# Side-chain edits in a minibinder against a Pseudomonadota phosphonate transporter

Target sequence (the transporter, possibly a single domain of it): MDVLSTDSLPRFTDADLLDRLLTLPPEARDALDFGVIGFDRSTHVVQYNAYESRAARLDPTRVLGQHVFIEVAPCMNNYLVAQRFETAGLEGRPLDETVPYVLTFRMRPTPVQLRLLARPGAAVSYVLVQRPQDAA

Starting binder, 86 residues: GKEKLKKIFKIIIKILKELIDFAEKKIKESKDESEKKKKKKLSALRQMRQALDFLEENPDKLSIKDLESYLEAIVEMFIELFVKNQ

Predicted structure:
């Protein structure tokens, strides 16, 4: 039985990633190799993992409770990111979309992959940030 | 080789800036979209332009792999902006 238990962390590309994130303990979330920004139904940040904190150079204490698209990630407050969450919510539809993106807030522009996750009834929606492994 | 690729990337940057200029004009002239939706689209185009300006201003500080990553992301952002009806 223990041979079949999963100690492996979720991968950015996992098909069931939202389900895994919703039950992942904070310690495991902080061990992920991609950024995690989770926000509640009022669009305020409730999860901000260690990877994203280091990469964006923002302390979680300054991020938690702040509006995700106005205060934390204003470069995502547009048609490509924030609007997708708004539209999915208004239509009562799940969202699972991965989009290439360039982050432009606070630091030099950085090419990333964003994965946008939401589902009706889930307490948390996610913007996940995958940066190149060989980022220089 | 590498010089040829960087010359090609400079051309691509110029073309993308022209496409962004054209897209901005079309969005500003549109009568079928709310001002809120236009603002969100123009904001996305501004970000793409910021990234392109960075590439143009820093040609010697970026590897070929870096240039590919930036340009791929910008092209895909542009396609996403005009392919999906959100």
């Amino acid at each position: 039985m223990d041979v079949l238990s999963t100690d492996s962390l979720p991968r950015f590309t996992d098909a069931d990633l939202l389900d895994r994130l919703l039950t992942l303990p904070p310690e495991a979330r902080d061990a992920l190799d991609f950024g995690v920004i989770g926000f509640d139904r009022s669009t305020h940040v409730v999860q901000y993992n260690a990877y994203e904190s280091r990469a964006a150079r923002l302390d979680p204490t300054r991020v938690l409770g702040q509006h995700v698209f106005i205060e934390v990630a204003p470069c995502m407050n547009n048609y490509l990111v924030a609007q997708r969450f708004e539209t999915a919510g208004l239509e009562g539809r799940p969202l699972d979309e991965t989009v290439p993106y360039v982050l432009t807030f606070r630091m030099r522009p950085t090419p990333v992959q964003l994965r946008l996750l939401a589902r009706p009834g889930a307490a948390v929606s996610y913007v996940l940030v995958q940066r190149p492994q060989d980022a220089a | 080789g590498k010089e040829k690729l960087k010359k090609i990337f400079k051309i691509i940057i110029k073309i993308l800036k022209e496409l962004i200029d054209f897209a901005e004009k079309k969005i500003k002239e549109s009568k079928d979209e709310s001002e809120k939706k236009k603002k969100k689209k123009l904001s996305a185009l501004r970000q793409m332009r910021q990234a392109l300006d960075f590439l143009e201003e820093n040609p010697d500080k970026l590897s070929i792999k870096d240039l590919e990553s930036y340009l791929e992301a910008i092209v895909e952002m542009f396609i996403e902006l005009f392919v999906k009806n959100q």

The target site includes a loop from Asn77 to Leu80, flanked by helical Cys75, Gln83, Arg84 and Glu86. It also takes in strand residues Val99 to Val102 and Pro111, and loop residues Thr104, Arg108, Pro109 and Asp134. The binder faces it with helices 2 and 3.

All structures and binding outcomes here are computed, with no affinity measurements behind them. Each variant carries one binder edit and is compared with the reference, the best design up to that point.

## 1. Ala44→Met

Ala44, in helix 2, rests against target Asn78 and Leu80. Predicted affinity after Ala44→Met stands below that of the reference, which remains the starting design.

Methionine touches the same residues, but binder Lys40 loses its backbone hydrogen bond to target Tyr79, and binder Leu81 parts from target Leu80. The longer side chain probably props the helix away from the loop.

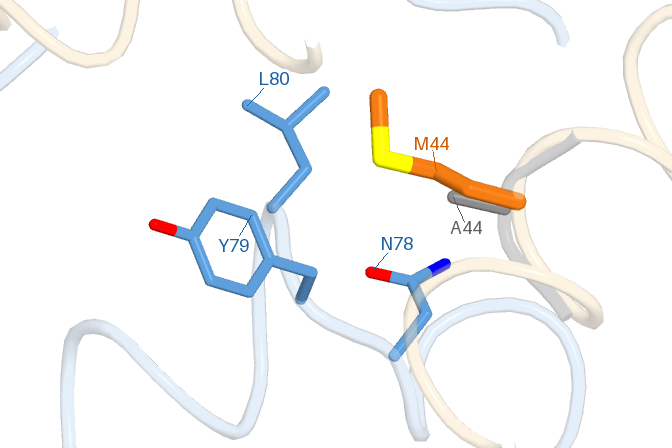
Ala44→Met beside target Asn78, Tyr79 and Leu80, with the old side chain in gray, the new one in orange and target residues in blue. Only one of the repeated predictions is pictured each time, with dashes for its possible hydrogen bonds; the description keeps to bonds found in a majority of the models.

## 2. Phe54→Asp

Phe54, further along helix 2, lies against target Arg108 and Pro109. Calculations indicate that Phe54→Asp disfavors complex formation, and the edit is dropped.

Aspartate reaches only the proline and forms no salt bridge with the arginine. Binder Gln47 also loses its hydrogen bond to the backbone of target Cys75. A small carboxylate seems a poor substitute for a broad ring over this loop.

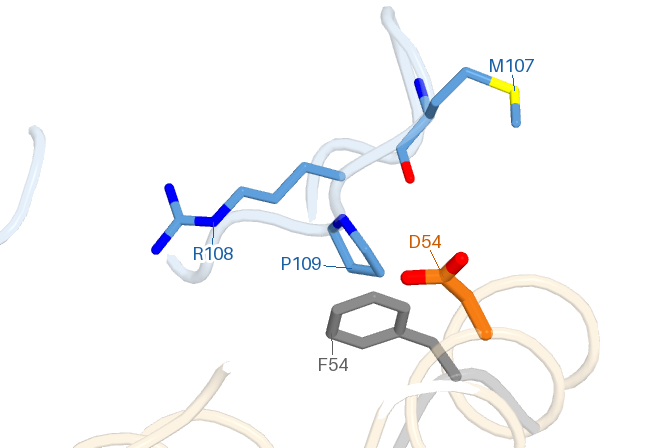
Phe54→Asp with target Met107, Arg108 and Pro109.

## 3. Ala51→Ile

Ala51, in helix 2, contacts target Val102. With Ala51→Ile, the modelled affinity falls, so alanine stays.

Isoleucine still meets the valine, but the binder shifts. New contacts form with target Leu80, Pro100 and Pro111, while binder Lys36 loses its salt bridge to target Glu86 and binder Lys40 loses its backbone bond to target Tyr79. The branched side chain apparently needs more room than the original pose allows.

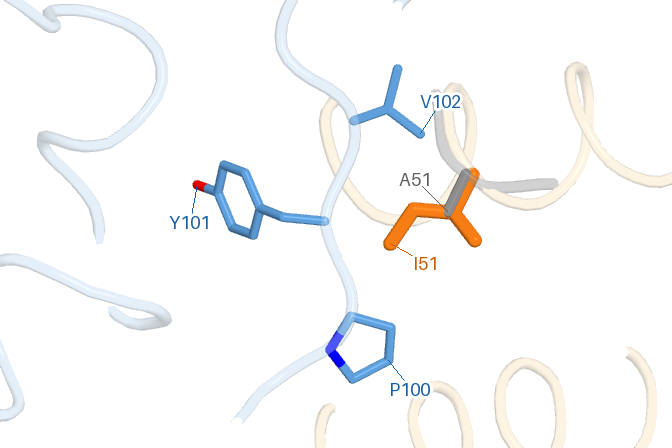
Ala51→Ile with target Pro100, Tyr101 and Val102, the old binder superimposed on the new pose.

## 4. Lys40→Met

Lys40, in helix 2, lies along target Asn78, Tyr79 and Gln83. It hydrogen-bonds to Gln83, pairs with target Glu86, and makes a backbone-to-backbone bond with Tyr79. The sequence containing Lys40→Met is predicted to bind more tightly and becomes the reference.

Methionine gives up the polar side-chain interactions, keeps the packing and backbone bond, and adds target Asn77. Binder Gln50 and Asn85 gain hydrogen bonds to target Thr104 and Tyr79, respectively. An uncharged chain may suit this spot because it covers the loop without the cost of stripping water from a charge.

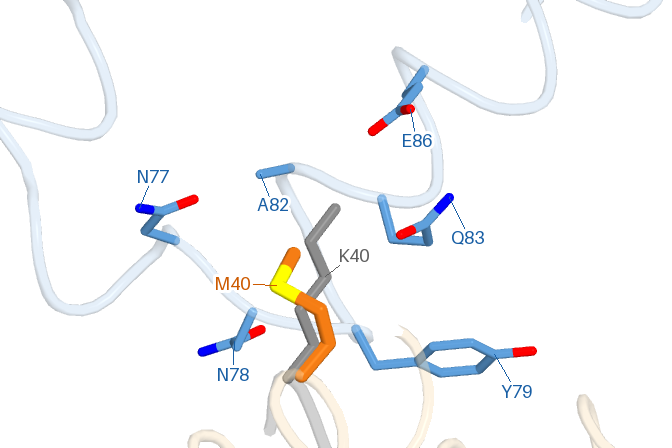
Lys40→Met with target Asn77, Asn78, Tyr79, Ala82, Gln83 and Glu86.

## 5. Asp66→Tyr

Asp66, in helix 3, has no persistent contact with the target. The Asp66→Tyr variant is expected to bind less tightly than the Met40 reference and is set aside.

Tyrosine reaches target Pro111 and Ala135, while binder Asn85 loses its hydrogen bond to target Tyr79. These changes do not clearly explain the decline, but they show that added contact need not help.

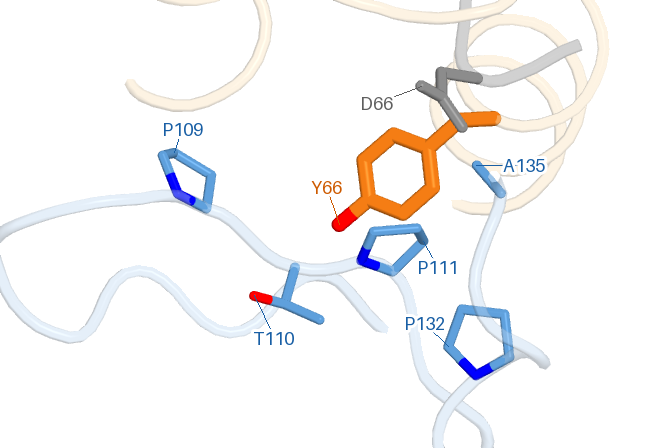
Asp66→Tyr with target Pro109, Thr110, Pro111, Pro132 and Ala135.

## 6. Leu81→Tyr

Leu81, late in helix 3, sits against target Tyr79 and Leu80. Predicted binding suffers with Leu81→Tyr, and leucine is retained.

The new ring only grazes those residues. Binder Ser43 gains a hydrogen bond to the backbone of target Asn77, and the bond from binder Asn85 disappears. The rigid ring probably cannot reproduce leucine's close nonpolar fit.

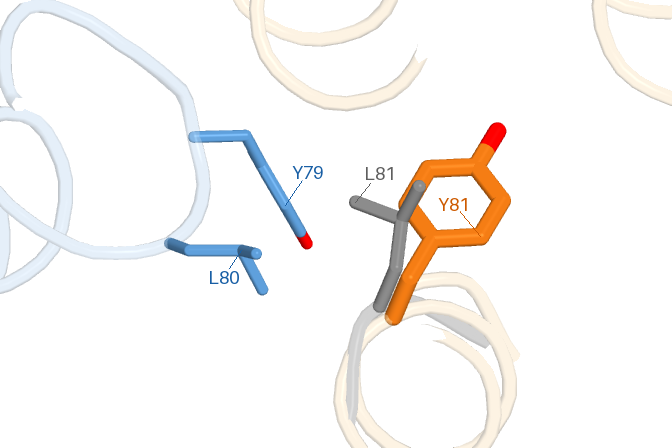
Leu81→Tyr with target Tyr79 and Leu80.

## 7. Lys36→Arg

Lys36, in helix 2, forms a salt bridge with target Glu86. Computed affinity after Lys36→Arg stands about level with that of the reference, which is kept.

Arginine preserves the bridge and adds a hydrogen bond to target Gln83, while the bond from binder Asn85 is lost. The new bond may be worth little because water can satisfy the same groups.

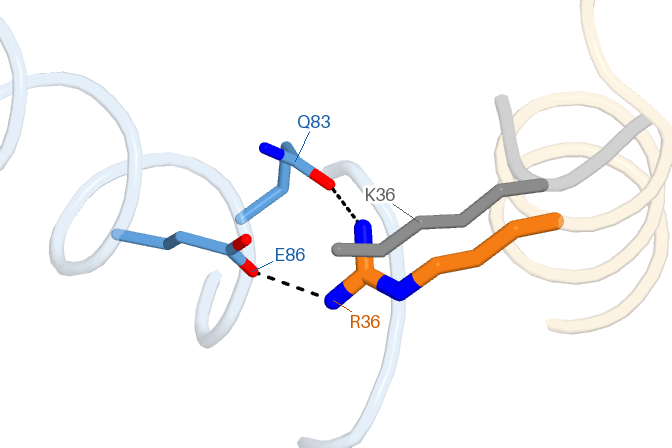
Lys36→Arg with target Gln83 and Glu86.

## 8. Glu76→Asn

Glu76, in helix 3, leans on target Pro100. Calculations indicate that Glu76→Asn is roughly neutral toward complex formation, so it is not adopted.

Asparagine keeps the proline contact. Binder Ala73 now meets target Pro100 and Tyr101, and binder Asn85 again loses its bond. The negative charge at position 76 appears dispensable.

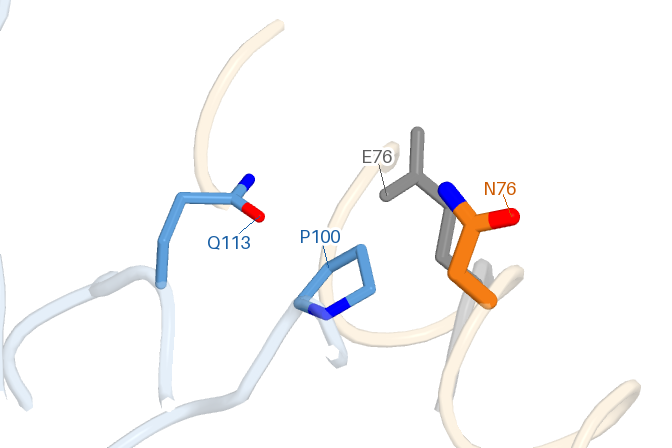
Glu76→Asn with target Pro100 and Gln113.

## 9. Ala44→Leu

This variant returns to Ala44 and its contacts with target Asn78 and Leu80. With Ala44→Leu, the predicted affinity falls, and the reference is unchanged.

Leucine keeps both partners, and binder Ser69 and Glu80 gain contacts with target Pro111 and Leu80, respectively. However, binder Gln50 loses its bond to target Thr104, and binder Leu81 again separates from target Leu80. Taken with the methionine result, this suggests too little space for a large side chain.

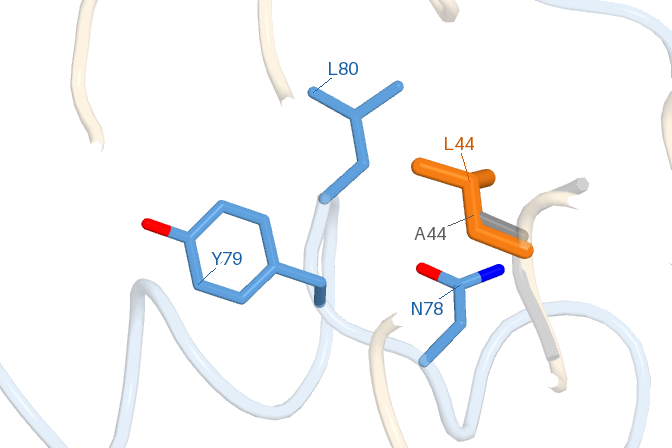
Ala44→Leu with target Asn78, Tyr79 and Leu80.

## 10. Glu76→Tyr

Glu76, still in contact with target Pro100, is replaced here by an aromatic residue. The sequence containing Glu76→Tyr is predicted to bind about as tightly as the reference and is not carried forward.

Tyrosine also rests on the proline. The surrounding changes match those seen with asparagine, plus a contact between binder Ser69 and target Pro111. Since acid, amide and ring perform alike, this contact probably depends little on side-chain type.

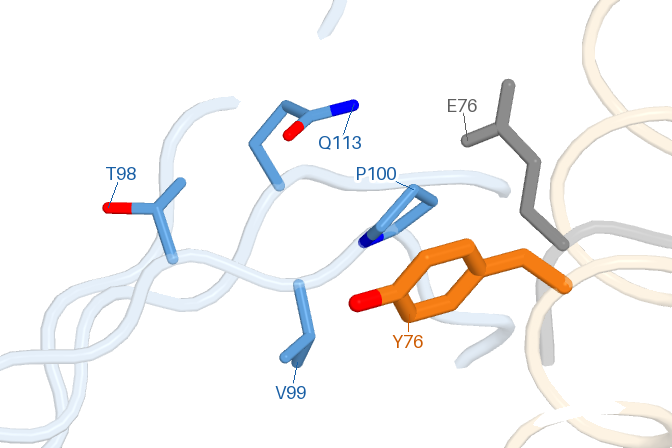
Glu76→Tyr with target Thr98, Val99, Pro100 and Gln113.

## 11. Asn85→Asp

Asn85, in the binder's C-terminal tail, touches target Tyr79 and hydrogen-bonds to it. In the model, the Asn85→Asp variant may well bind as tightly as the reference, and asparagine stays.

Aspartate makes only glancing contact with the tyrosine. The hydrogen bond thus seems to contribute little, consistent with its loss in other neutral variants.

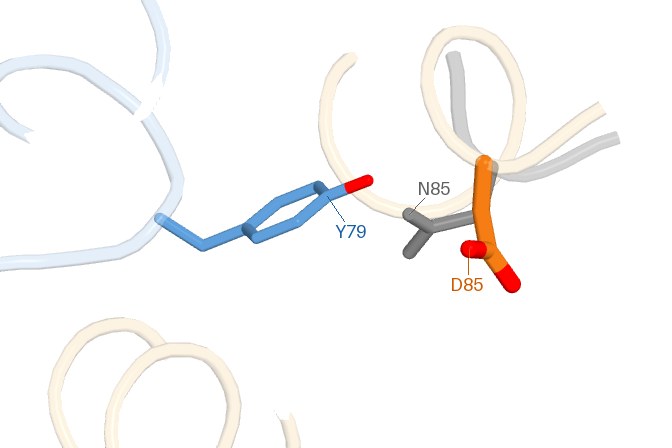
Asn85→Asp with target Tyr79.

## 12. Glu80→Ser

Binder Glu80, in helix 3, forms a salt bridge with target Arg84 and contacts target Pro100. Predicted binding is essentially unaffected by Glu80→Ser, and the reference stands.

Serine merely brushes target Tyr79, Leu80 and Arg84. Binder Ala73 gains contact with target Pro100 and Tyr101, and the bond from binder Asn85 goes. Either the salt bridge is worth little or the new packing offsets its loss.

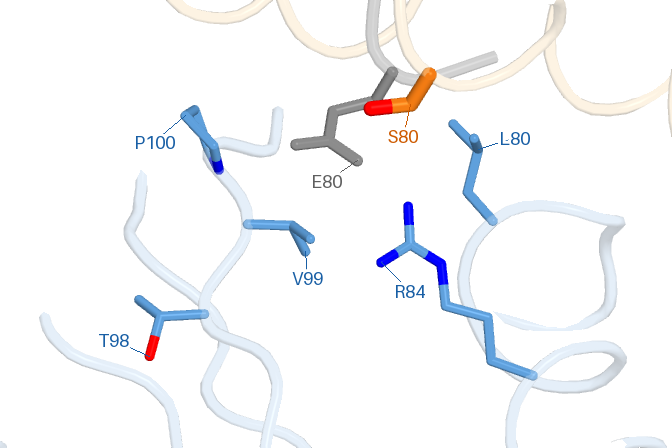
Glu80→Ser with target Leu80, Arg84, Thr98, Val99 and Pro100.

## 13. Tyr70→Thr

Tyr70, in helix 3, covers target Pro109 and Pro111 and hydrogen-bonds to the Pro109 backbone. Predicted affinity after Tyr70→Thr stands above that of the reference, so Thr70 joins Met40 in a new reference.

Threonine contacts target Val102 instead. Binder Ala51 moves from that valine to target Pro109, while binder Phe54 gains target Met107 and binder Ala73 gains target Pro111. The hydrogen bonds from binder Gln50 and Asn85 are lost. Removing the bulky ring plausibly lets both helices settle against this part of the target.

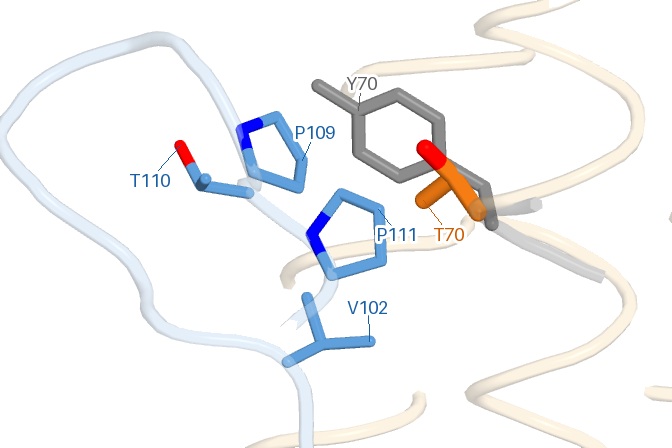
Tyr70→Thr with target Val102, Pro109, Thr110 and Pro111.

## 14. Phe54→Tyr

Phe54 now spans target Met107, Arg108 and Pro109. Calculations indicate that Phe54→Tyr has little effect on complex formation, and phenylalanine is kept.

Tyrosine retains the arginine and proline contacts but not the methionine, and binder Leu62 comes against target Arg108. Set beside the aspartate result, this suggests that the ring matters and the hydroxyl adds little.

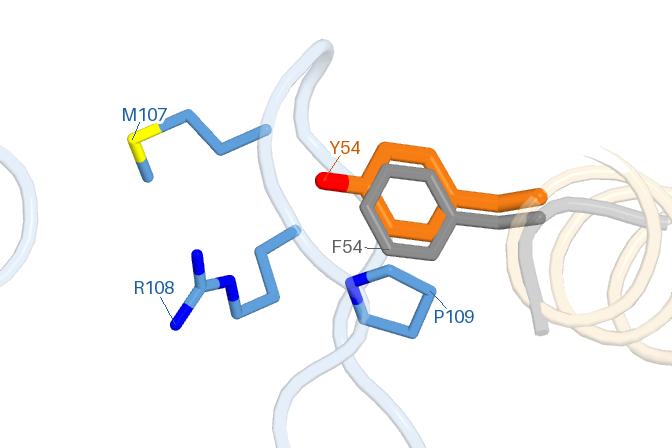
Phe54→Tyr with target Met107, Arg108 and Pro109.

## 15. Gln47→His

Gln47, in helix 2, contacts target Cys75 and Thr104 and hydrogen-bonds to both Thr104 and the backbone of target Val102. With Gln47→His, the computed affinity rises, and this variant becomes the reference.

Histidine keeps the packing and the backbone bond, loses the Thr104 hydrogen bond, and adds contact with target Tyr101. Binder Leu62 gains target Arg108, while binder Phe54 leaves target Met107. The imidazole probably helps by combining a hydrogen-bonding group with a flat packing surface.

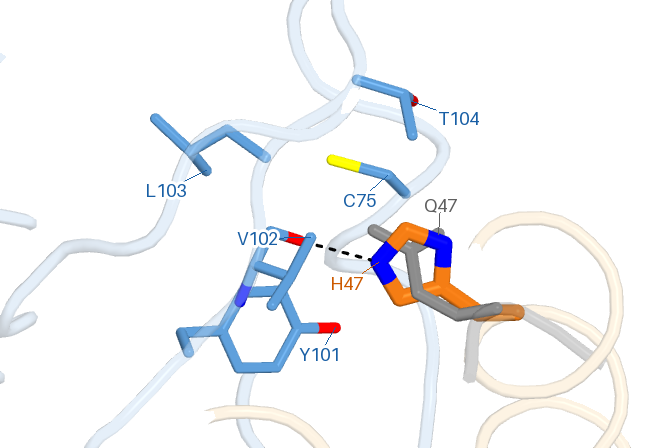
Gln47→His with target Cys75, Tyr101, Val102, Leu103 and Thr104.

## 16. Lys36→His

Lys36 still pairs with target Glu86 in the reference. The sequence containing Lys36→His is predicted to bind with about the same tightness, so lysine remains.

Histidine replaces the salt bridge with hydrogen bonds to target Gln83 and Glu86. Lysine, arginine and histidine all serve, suggesting that a polar partner is sufficient here.

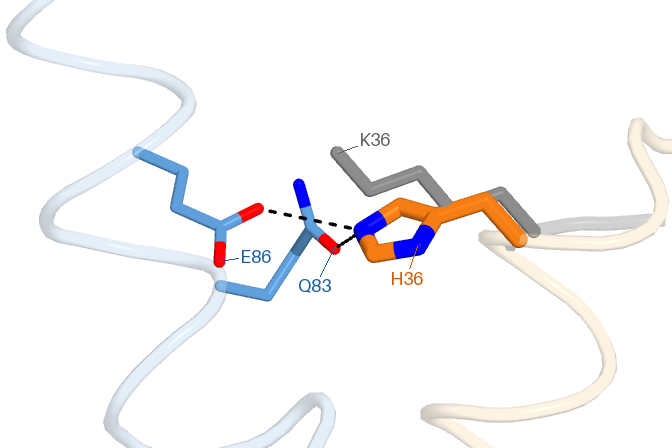
Lys36→His with target Gln83 and Glu86.

## The best design

The best design carries Lys40→Met, Gln47→His and Tyr70→Thr. It is predicted to bind far better than the starting design, and its interface is modelled with confidence.

Final sequence: GKEKLKKIFKIIIKILKELIDFAEKKIKESKDESEKKKKMKLSALRHMRQALDFLEENPDKLSIKDLESTLEAIVEMFIELFVKNQ

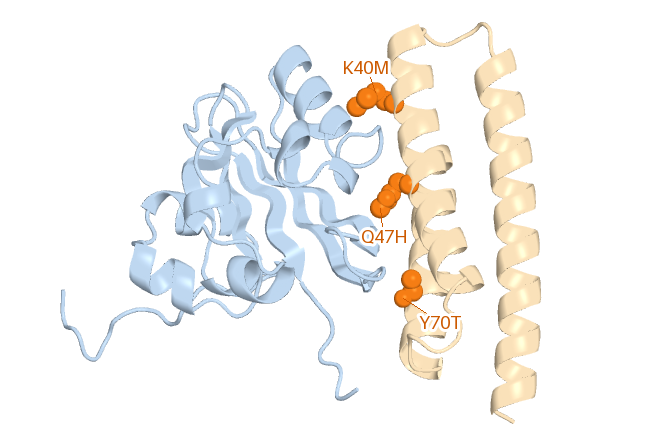
The whole final complex, with the target in pale blue, the binder in pale orange and the side chains that differ from the start as orange spheres.

## What this target wants from a binder

The predictions favor close nonpolar packing around the target's Asn77–Leu80 loop, with methionine at binder position 40, alanine at 44 and leucine at 81. Along the target's Tyr101–Val102 strand, they favor histidine at 47, which both packs and bonds to the backbone, and compact threonine at 70. Binder Met77 also contacts target Leu80, Tyr101 and Val102, although it is untested. Over target Arg108 and Pro109, they favor a small residue at binder position 51 and an aromatic ring at 54.

Binder positions 36, 76, 80 and 85 tolerate the substitutions tried, and their individual salt bridges and hydrogen bonds appear to matter less than fit. The calculations argue against added bulk at 44 or 51, aspartate at 54, and tyrosine at 66, 70 or 81.